Sequence changes in a three-helix minibinder against a Bro-N domain protein

Target, the Bro-N domain-containing protein of Oceanidesulfovibrio marinus: MARRRSTDSNMEQLSEIMPFDLRGNQVRTVTDDQGKPWFIARDVALILGYALPQKAVRDHCKQVKILKCSKTQPLDIPPRGVQIIQEPDVYRLIMRSDLPSALAFQDWICDVVLPTIRKTGGYIHATPEMSDQEIMERARKVAEATLASRAAKAVDEEHGNTNIINI
Starting binder, a minibinder of 86 residues: NSDEDMVDAFRLFMAFQTVLRLFVRTGEEKFLKSARSTLESLIREFKDNKEIAGLLKKNLKKLAKKNKKNPKVQKLFEHAKELFKQ

Co-folded model of the target and the binder:
């Protein structure tokens, strides 16, 4: 009951795109005044297997800020502060990692997610204005549409039109 | 088609993960029920596709580890293991 929520629907959007749960791997987060999540860059780099986290952040991240004191989210941070990054820089670190888990995520993004966005124009979006119930209903609609499309394809294939496969 | 199957698996996994996170955050049973239904459909649709089933098992194991202290989520992942065996 004393657990603070670090973020709202912005963290839900990050979770929807990345199958790896960065918070479950002890990546500390903070939320800015606009409700956007920031991640402790060292935590991300360590989870992704960078031997020199500060170098990785310097080399690959573009929008690094220093967090020295958080009045709204108590963190155990050193007096000189810690580097924080936003979602785009998390992706930049993922795309440069050689760890098998990062490579699998890169493959999924490149082979599946980006082409899906191009072909269909969508995936589940959660905005700050959406309630938890609305988020669930949108996820349910995506799941139902996916299953209905698959059922239709299966019927077509069972009725023996091989030209469909080649189109 | 292999590419279409992978896209469909991603959509179902994304829907599952979205609602599971709502359950983990809120504890509300309606989100757990929705997550379970989506997970069952996901596994049923893809358990016979070796490549996709392997990817799903890998990602589900990671989610289970992150939720070790949530007994309802642990039961959900044990249920998933049984569904893959069918």
């Amino acid at each position: 009951m004393a657990r603070r929520r670090s973020t709202d629907s912005n963290m839900e959007q990050l979770s929807e795109i990345m199958p790896f749960d960065l918070r479950g791997n002890q990546v500390r987060t903070v939320t800015d005044d606009q409700g956007k999540p920031w991640f402790i860059a060292r935590d991300v780099a360590l989870i992704l297997g960078y031997a020199l986290p500060q170098k990785a952040v310097r080399d690959h991240c573009k929008q690094v800020k220093i967090l020295k004191c958080s009045k709204t989210q108590p963190l155990d941070i050193p007096p000189r502060g810690v580097q924080i990054i936003q979602e785009p820089d998390v992706y930049r670190l993922i795309m440069r990692s050689d760890l098998p888990s990062a490579l699998a995520f890169q493959d999924w993004i490149c082979d599946v997610v980006l082409p899906t966005i191009r072909k269909t124009g969508g995936y589940i979006h959660a905005t700050p204005e959406m309630s938890d119930q609305e988020i669930m209903e949108r996820a349910r609609k995506v799941a139902e549409a996916t299953l209905a499309s698959r059922a239709a394809k299966a019927v077509d294939e069972e009725h023996g039109n091989t030209n469909i496969i080649n189109i | 088609n292999s590419d279409e199957d992978m896209v469909d698996a991603f959509r179902l996994f994304m829907a599952f993960q979205t609602v599971l996170r709502l359950f983990v955050r809120t504890g509300e049973e309606k989100f757990l029920k929705s997550a379970r239904s989506t997970l069952e459909s996901l596994i049923r649709e893809f358990k016979d596709n070796k490549e996709i089933a392997g990817l799903l098992k890998k990602n589900l194991k990671k989610l289970a580890k992150k939720n070790k202290k949530n007994p309802k989520v642990q039961k959900l992942f044990e249920h998933a293991k049984e569904l893959f065996k069918q």

The starting binder was modelled as three helices, and helix 1 supplied most of its contacts. Along that helix, the binder's Phe10 packed on the target's Trp108, Val112 and Val113, while its Leu12, Ala15, Val19 and Leu22 lay over a largely nonpolar strip that included the target's Ala139, Ala143, Leu147 and Met136. Charged pairs framed the strip. The binder's Glu4, Asp5 and Asp8 faced the target's Arg150 and Lys153, and its Arg25 met the target's Asp132. Helix 2 added Lys30, Phe31, Ser41, Glu45 and Phe46, and helix 3 reached the target mainly through Leu55 and Lys66.

Structures and outcomes alike were computed, not measured: each ranking reflects how well a predicted interface scored, and no assay was run. Each variant below is compared with the baseline, meaning the best design up to that point.

The first variant carried two mutations in helix 1, Phe10Val and Val19Tyr. It scored below the baseline, which was kept. In the baseline, Phe10 packed on the target's Trp108, Val112 and Val113, and Val19 packed on the target's Met136. The variant's model was too uncertain for its new contacts to be read. One possible reason is that tyrosine, much bulkier than valine, was poorly accommodated beside Met136.

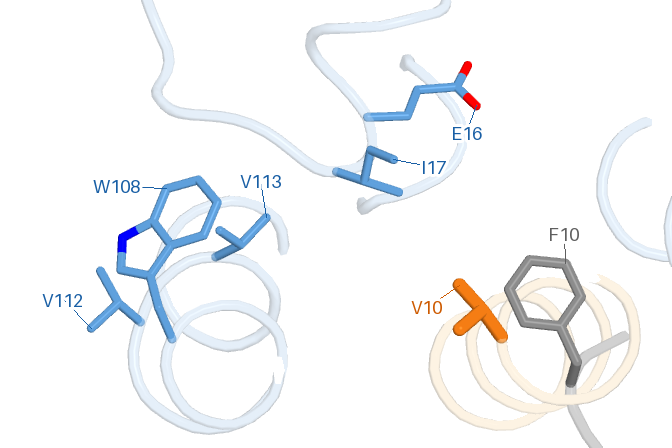
Close-up of Phe10Val, with the old side chain in gray, the new one in orange and target residues including Trp108, Val112 and Val113 in blue. These views use one predicted model apiece and draw its polar contacts as dashes; the discussion ignores those that don't recur across predictions.

Next came Arg25Gln, near the end of helix 1, together with Glu45Tyr in helix 2. This variant also ranked lower, and the baseline stayed. Arg25 had formed a salt bridge with the target's Asp132, and Glu45 had formed one with the target's Arg150 while packing on Leu147. No reliable arrangement was predicted after the change. Glutamine is uncharged, so the likely loss of Arg25's attraction to Asp132 may have contributed.

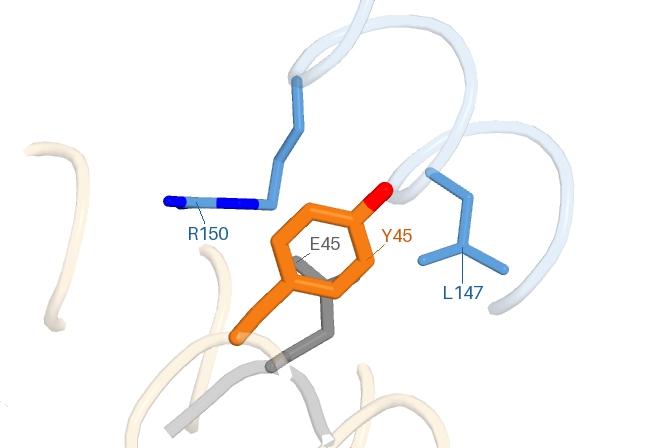
Close-up of Glu45Tyr beside the target's Leu147 and Arg150.

The third variant combined Phe10Leu in helix 1 with Leu55Pro in helix 3. It ranked level with the baseline and was not carried forward. Both original side chains had packed on the target's Trp108. Leu10 kept only the contact with Val112, and Pro55 had no steady contact with the target. The binder also shifted in the model, and its Arg11 now packed on the target's Val142. That new contact may have offset part of the loss, though the contacts do not fully account for the tie.

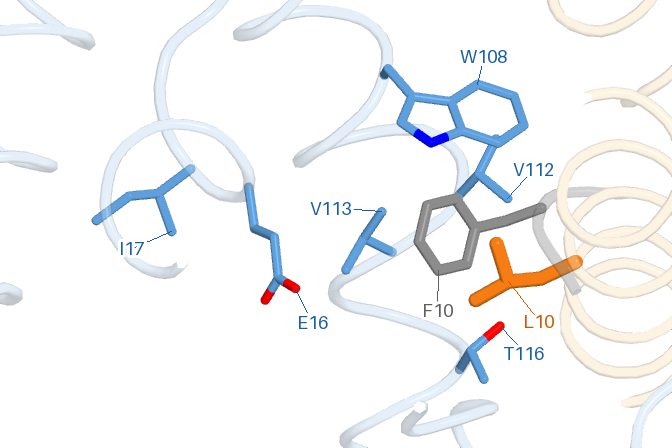
Close-up of Phe10Leu near target residues including Trp108, Val112 and Val113.

In the following variant, Glu4Leu changed the start of helix 1 and Leu55Tyr changed helix 3. There was no real difference in rank, so the baseline remained. Glu4 had made a salt bridge with the target's Lys153, and Leu4 made only slight contact with it. Tyr55 still packed on the target's Trp108, as Leu55 had. Elsewhere, the binder's Lys58 gained a hydrogen bond to the backbone of the target's Pro19, and its Lys66 gained a salt bridge with the target's Glu16. One charged pair was lost and another appeared, which may be why the score held.

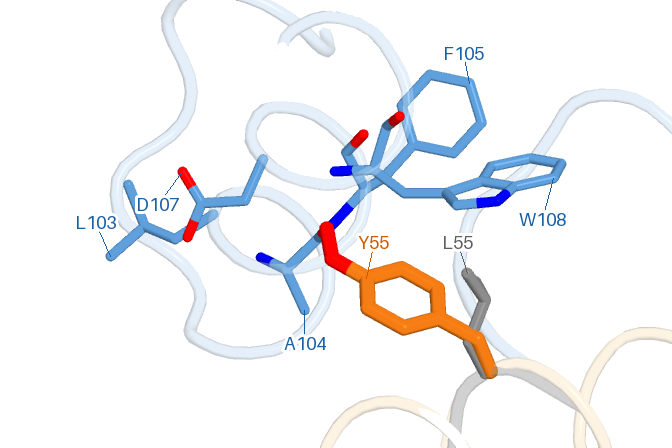
Close-up of Leu55Tyr, with the old binder laid onto the new pose, near target residues including Asp107 and Trp108.

Ser41Ile and Phe46Trp, both in helix 2, made up the next variant. The pair scored below the baseline and was dropped. Ser41 had packed on the target's Leu147, and Phe46 on the target's Arg150. The new model gave no dependable view of either replacement. Isoleucine is considerably larger than serine, so crowding near Leu147 is a possible cause, but the two mutations cannot be separated.

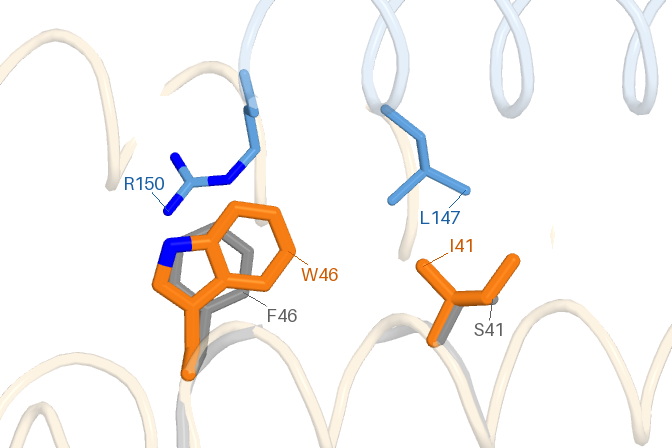
Close-up of Ser41Ile and Phe46Trp, with the variant laid onto the earlier design's pose, beside the target's Leu147 and Arg150.

Phe10Tyr in helix 1 was then paired with Leu55Phe in helix 3. The result was about equal to the baseline, which carried on unchanged. Phe10's packing on the target's Trp108, Val112 and Val113 gave way to a hydrogen bond between Tyr10 and the target's Tyr123. Phe55 still packed on Trp108. The pose moved, and the binder's Arg11 exchanged its packing on the target's Thr146 for a hydrogen bond with the same residue. Tyrosine's hydroxyl allows polar contacts that phenylalanine cannot make, so a polar gain may have balanced a nonpolar loss.

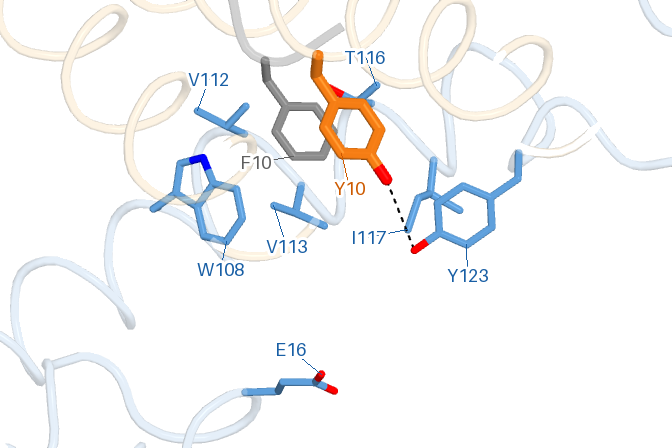
Close-up of Phe10Tyr near target residues including Trp108, Val112, Val113 and Tyr123.

Another variant joined Phe10Ala to Arg25Glu, both in helix 1. It ranked lower than the baseline and was not kept. Phe10 had covered the target's Trp108, Val112 and Val113, and Arg25 had paired with the target's Asp132. The model did not settle well enough to show what replaced those contacts. Glutamate has the same negative charge as Asp132, so repulsion where there had been attraction is a plausible contributor.

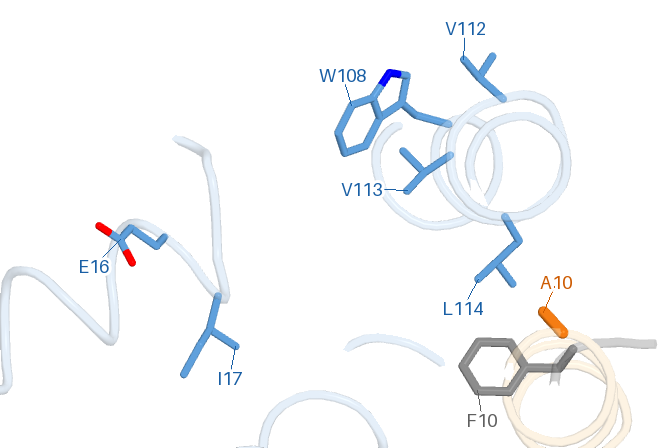
Close-up of Phe10Ala near target residues including Trp108, Val112 and Val113.

Gln17Tyr in helix 1 and Lys30Leu in helix 2 followed. Together they brought the score below the baseline, which was retained. Gln17 had made only marginal contact with the target's Ser15 and Met18, whereas Lys30 had formed a hydrogen bond with the target's Gln133. The predicted pose was again too unsure to interpret. Leucine's side chain cannot form hydrogen bonds, so losing the link to Gln133 may have mattered.

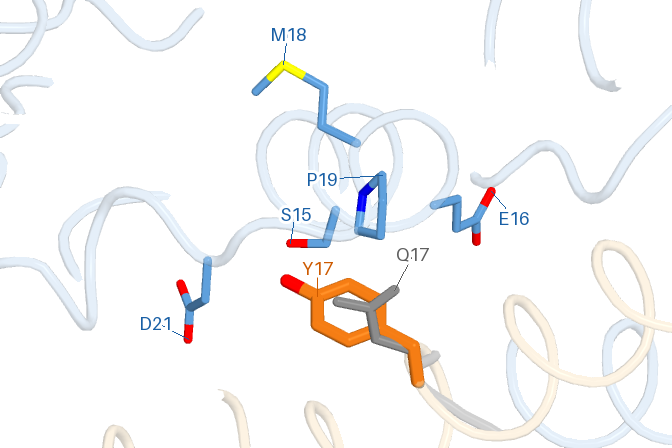
Close-up of Gln17Tyr, with the variant laid onto the earlier design's pose, near target residues including Ser15 and Met18.

The next variant held Glu45Arg in helix 2 and Lys62Gln in helix 3. Its rank fell below that of the baseline, so neither mutation was adopted. Glu45 had packed on the target's Leu147 and formed a salt bridge with its Arg150, while Lys62 had only grazed the target's Phe20 and Ser101. No trustworthy new contacts could be assigned. Arginine at position 45 would place a positive charge near the positive Arg150, a likely source of repulsion.

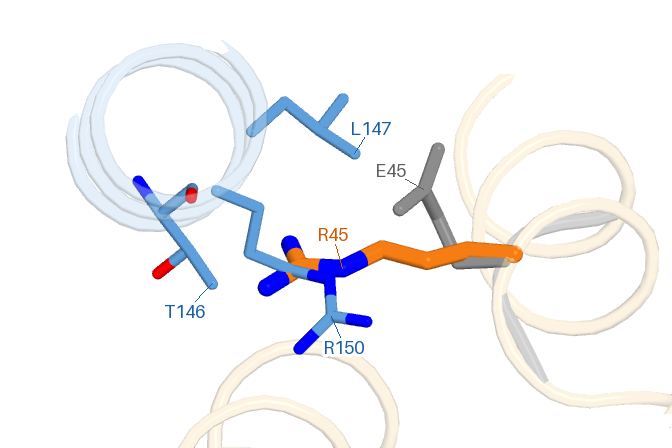
Close-up of Glu45Arg, with the variant laid onto the earlier design's pose, near the target's Thr146, Leu147 and Arg150.

Phe10Trp in helix 1 was combined with Glu45Gln in helix 2. This variant finished close to the baseline, without displacing it. Trp10 lost Phe10's packing on the target's Trp108, Val112 and Val113 and made only a glancing contact with its Gly122. The binder's Arg11 also stopped packing on the target's Thr146. Gln45, however, still packed on the target's Leu147 and replaced the salt bridge to Arg150 with a hydrogen bond. Glutamine is polar though uncharged, which may explain how that link survived.

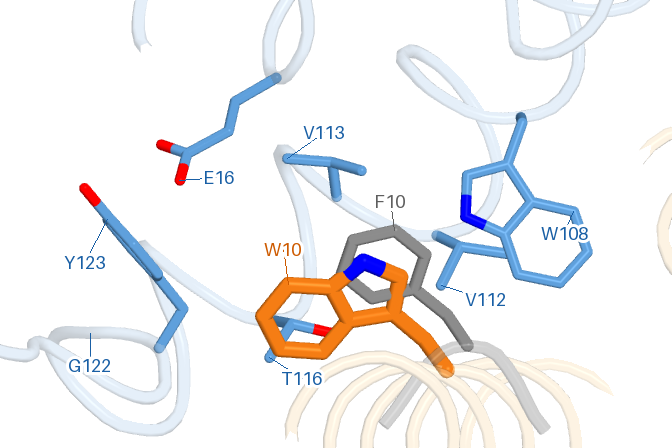
Close-up of Phe10Trp near target residues including Trp108, Val112, Val113 and Gly122.

Phe46Tyr in helix 2 then appeared alongside Leu55Pro in helix 3. The variant scored lower, leaving the baseline in place. Phe46 had packed on the target's Arg150 and Leu55 on its Trp108, but the new model was not firm enough to show what became of either contact. Leu55Pro had earlier accompanied Phe10Leu without a clear loss, which casts some suspicion on Tyr46. Phenylalanine and tyrosine are both aromatic, however, and the contacts offer no explanation.

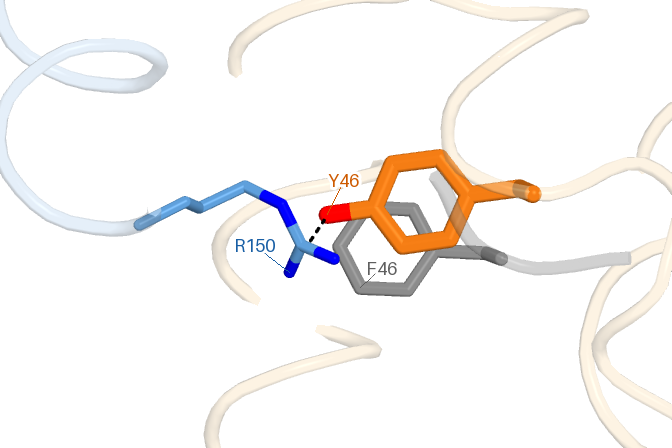
Close-up of Phe46Tyr beside the target's Arg150.

Two tryptophans entered helix 1 in the next variant, through Phe10Trp and Val19Trp. It ranked below the baseline and was set aside. The original residues had packed on the target's Trp108, Val112 and Val113 from position 10, and on its Met136 from position 19. The replacements had no reliable modelled position. Phe10Trp had tied with the baseline when paired with Glu45Gln, so the large Trp19 may be the greater burden here, although no variant isolated it.

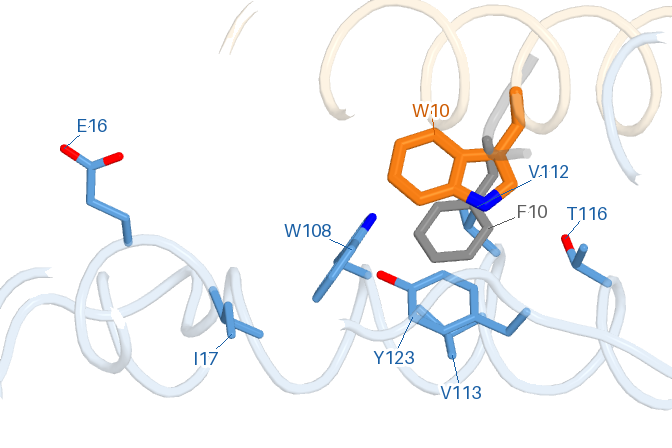
Close-up of Phe10Trp near target residues including Trp108, Val112, Val113 and Tyr123.

Arg11Lys and Met14Tyr, also in helix 1, came next. This variant ranked higher than the baseline and replaced it, so both mutations were carried forward. Lys11 kept Arg11's packing on the target's Thr146. Met14 had packed on the target's Tyr123 and Ile124, and Tyr14 kept only the contact with Ile124. The pose shifted as well: the binder's Phe10 lost the target's Val112 and Val113, and its Leu55 lost Trp108. The listed contacts therefore do not explain the gain, and credit cannot be divided between the two mutations.

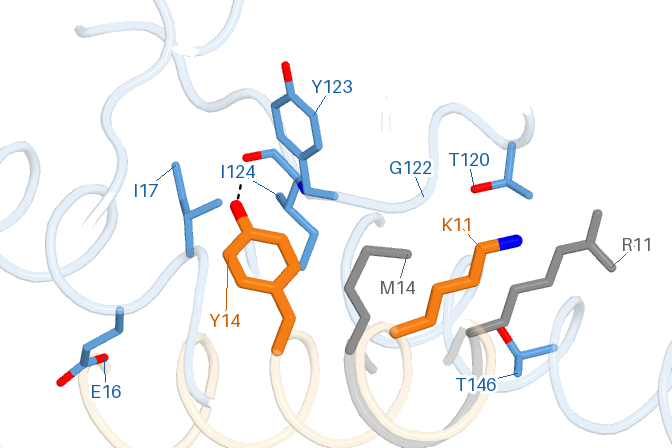
Close-up of Arg11Lys and Met14Tyr near target residues including Tyr123, Ile124 and Thr146.

On this new baseline, Asp8Glu in helix 1 was paired with Asn59Ile in helix 3. The variant ranked lower and was not adopted. Glu8 kept every contact of Asp8: packing on the target's Thr146 and Arg150, and salt bridges with Arg150 and Lys153. Asn59 had no steady contact with the target, and Ile59 made only faint ones with Glu16 and Ile17. The binder's Glu45 even gained packing on the target's Arg150. Nothing in these contacts explains the drop.

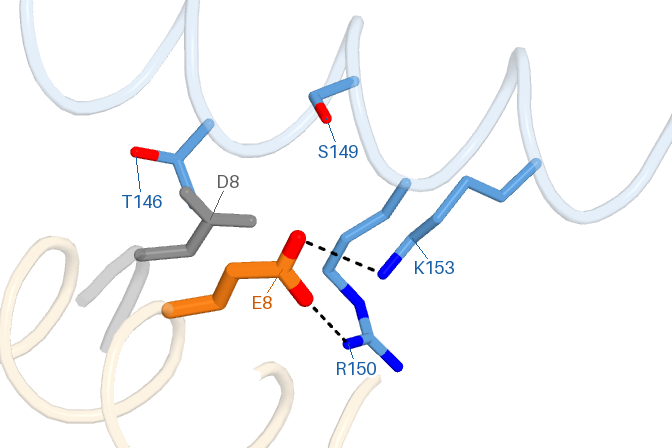
Close-up of Asp8Glu near target residues including Thr146, Arg150 and Lys153.

Ala15Ile in helix 1 and Lys66Ala in helix 3 were introduced together. They scored below the baseline, which stood. Ala15 had packed on the target's Ala139, and Lys66 had held a salt bridge with the target's Glu16. The model was too uncertain to define new contacts. Alanine carries no charge, so the loss of the pairing with Glu16 may have contributed, as may the extra bulk of isoleucine.

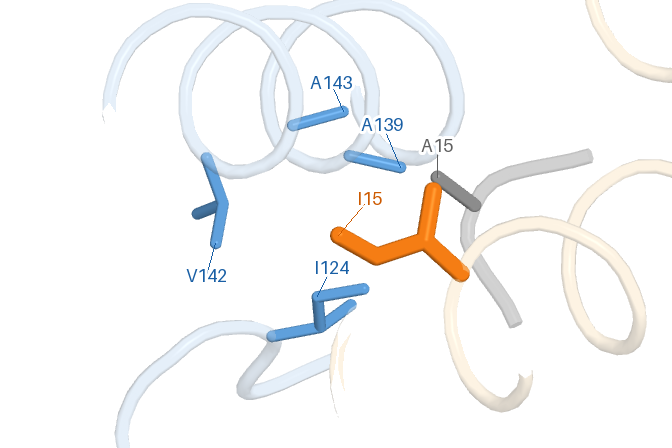
Close-up of Ala15Ile near the target's Ile124, Ala139, Val142 and Ala143.

Val19Leu in helix 1 and Lys58His in helix 3 formed the next variant. It ranked far above the baseline and took its place with both mutations. Leu19 kept Val19's packing on the target's Met136 and added Ala139. Lys58 had packed on the target's Asp21, whereas His58 formed a hydrogen bond with the target's Asp98. Elsewhere, the binder's Ser2 gained a hydrogen bond with the target's Arg92, and its Met6 gained packing on Pro88 and Tyr91, while its Ser34 lost Met136. Leucine's larger nonpolar side chain may have helped at position 19, but the large gain belongs to the pair.

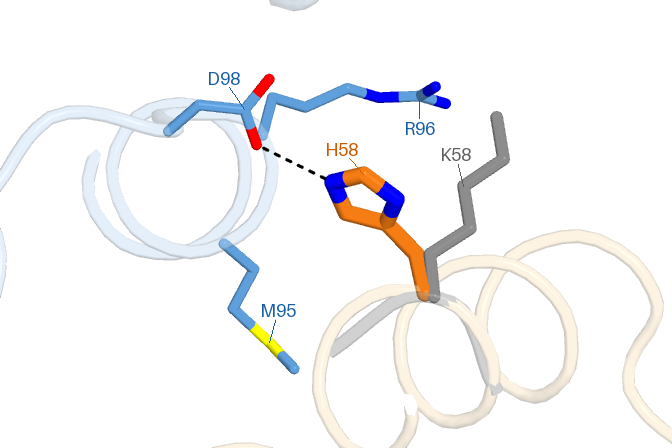
Close-up of Lys58His, with the old binder laid onto the new pose, near the target's Met95, Arg96 and Asp98.

With that baseline in place, Lys11Leu and Tyr14His changed helix 1 again. This variant fell far below the baseline and was discarded. Lys11 had packed on the target's Tyr123, and Leu11 turned to Thr116, Val142 and Thr146. Tyr14 had packed on the target's Gln106, Asp107, Cys110 and Ile124, with a hydrogen bond to Asp107. His14 instead packed on Tyr123 and Ile124 and hydrogen-bonded to the backbone of Ile124. The pose shifted, costing the binder's Ser2 and Asp3 their contacts with the target's Arg92, and Asp3 its packing on Pro88. Losing the Asp3–Arg92 salt bridge, an attraction between opposite charges, may be part of the reason.

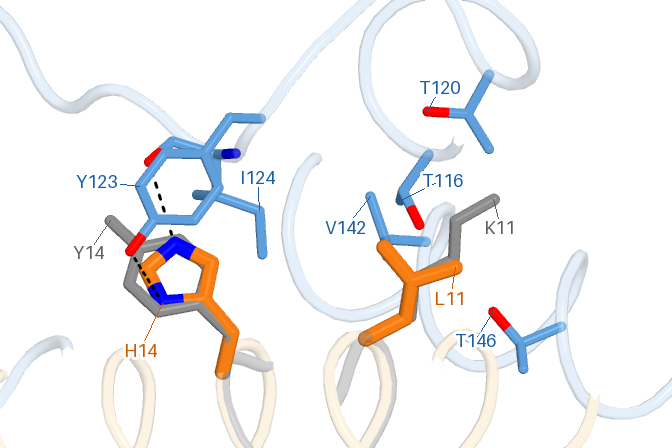
Close-up of Lys11Leu and Tyr14His, with the old binder laid onto the new pose, near target residues including Tyr123, Ile124 and Thr146.

Ser41His and Glu45Arg, both in helix 2, made up another variant. It too scored far below the baseline and was rejected. His41 still packed on the target's Leu147, as Ser41 had. Glu45 had packed on Leu147 and formed a salt bridge with the target's Arg150, but Arg45 brought a like charge close to Arg150. The binder's Asp5 also lost its salt bridge with Arg150, its Leu12 lost Ala143, and its Ala15 lost Ala139. Repulsion between the two arginines is the likeliest reason visible in the model.

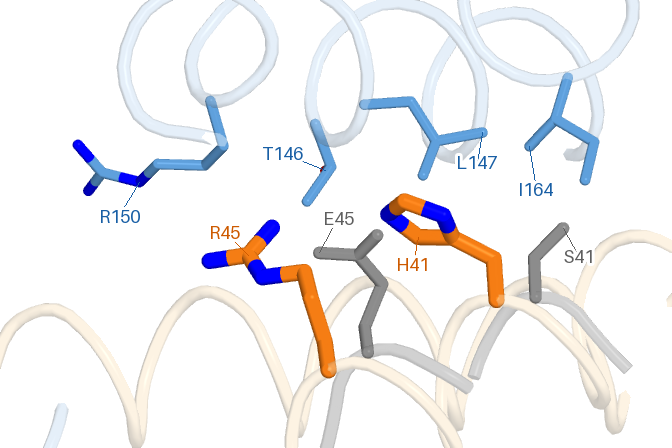
Close-up of Ser41His and Glu45Arg near target residues including Leu147 and Arg150.

The best design overall was therefore the one carrying Arg11Lys, Met14Tyr, Val19Leu and Lys58His, which ranked far above the starting binder: NSDEDMVDAFKLFYAFQTLLRLFVRTGEEKFLKSARSTLESLIREFKDNKEIAGLLKHNLKKLAKKNKKNPKVQKLFEHAKELFKQ

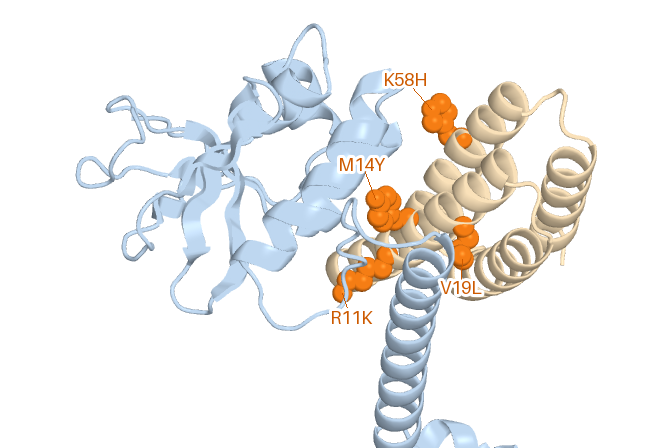
The whole final complex, with the target in pale blue, the binder in pale orange and the side chains that differ from the start shown as orange spheres.

For this target, the predictions favor a binder whose first helix carries most of the interface. In the final model, the nonpolar side chains of the binder's Leu12, Ala15, Leu19 and Leu22 cover a strip including the target's Met136, Ala139, Ala143 and Leu147. Leucine at position 19 came with a large gain, though only alongside His58, while tyrosine and tryptophan there appeared in lower-ranked pairs. Phenylalanine remains the safest choice at position 10, where it now packs on target residues including Tyr91, Ile94 and Met95. None of its replacements improved the rank, but all were tried in pairs and on the original baseline.

Tyrosine at position 14 suits a site offering both nonpolar surface and the target's Asp107, and lysine at position 11 accompanied it in the improved design. Changing both together was costly, so their separate worth is unknown.

Charge should complement the target. Acidic residues at binder positions 3, 4, 5 and 8 face the target's Arg92, Lys153 and Arg150, although losing the Glu4 salt bridge was tolerated in one pair. Arginine at position 25 matches the target's Asp132, and both replacements there ranked lower in their pairs. At position 45, glutamate pairs with Arg150, and glutamine held level in one pair. Arginine should be avoided there, since both variants containing it lost ground.

In the rest of helix 2, the predictions favor keeping Lys30 near the target's Gln133, a small serine at position 41 and phenylalanine at position 46, again on evidence from paired changes. On helix 3, position 55 tolerated tyrosine or phenylalanine without gain, and proline there gave mixed results. Histidine at position 58 can reach the target's Asp98, but its share of the improvement remains unresolved.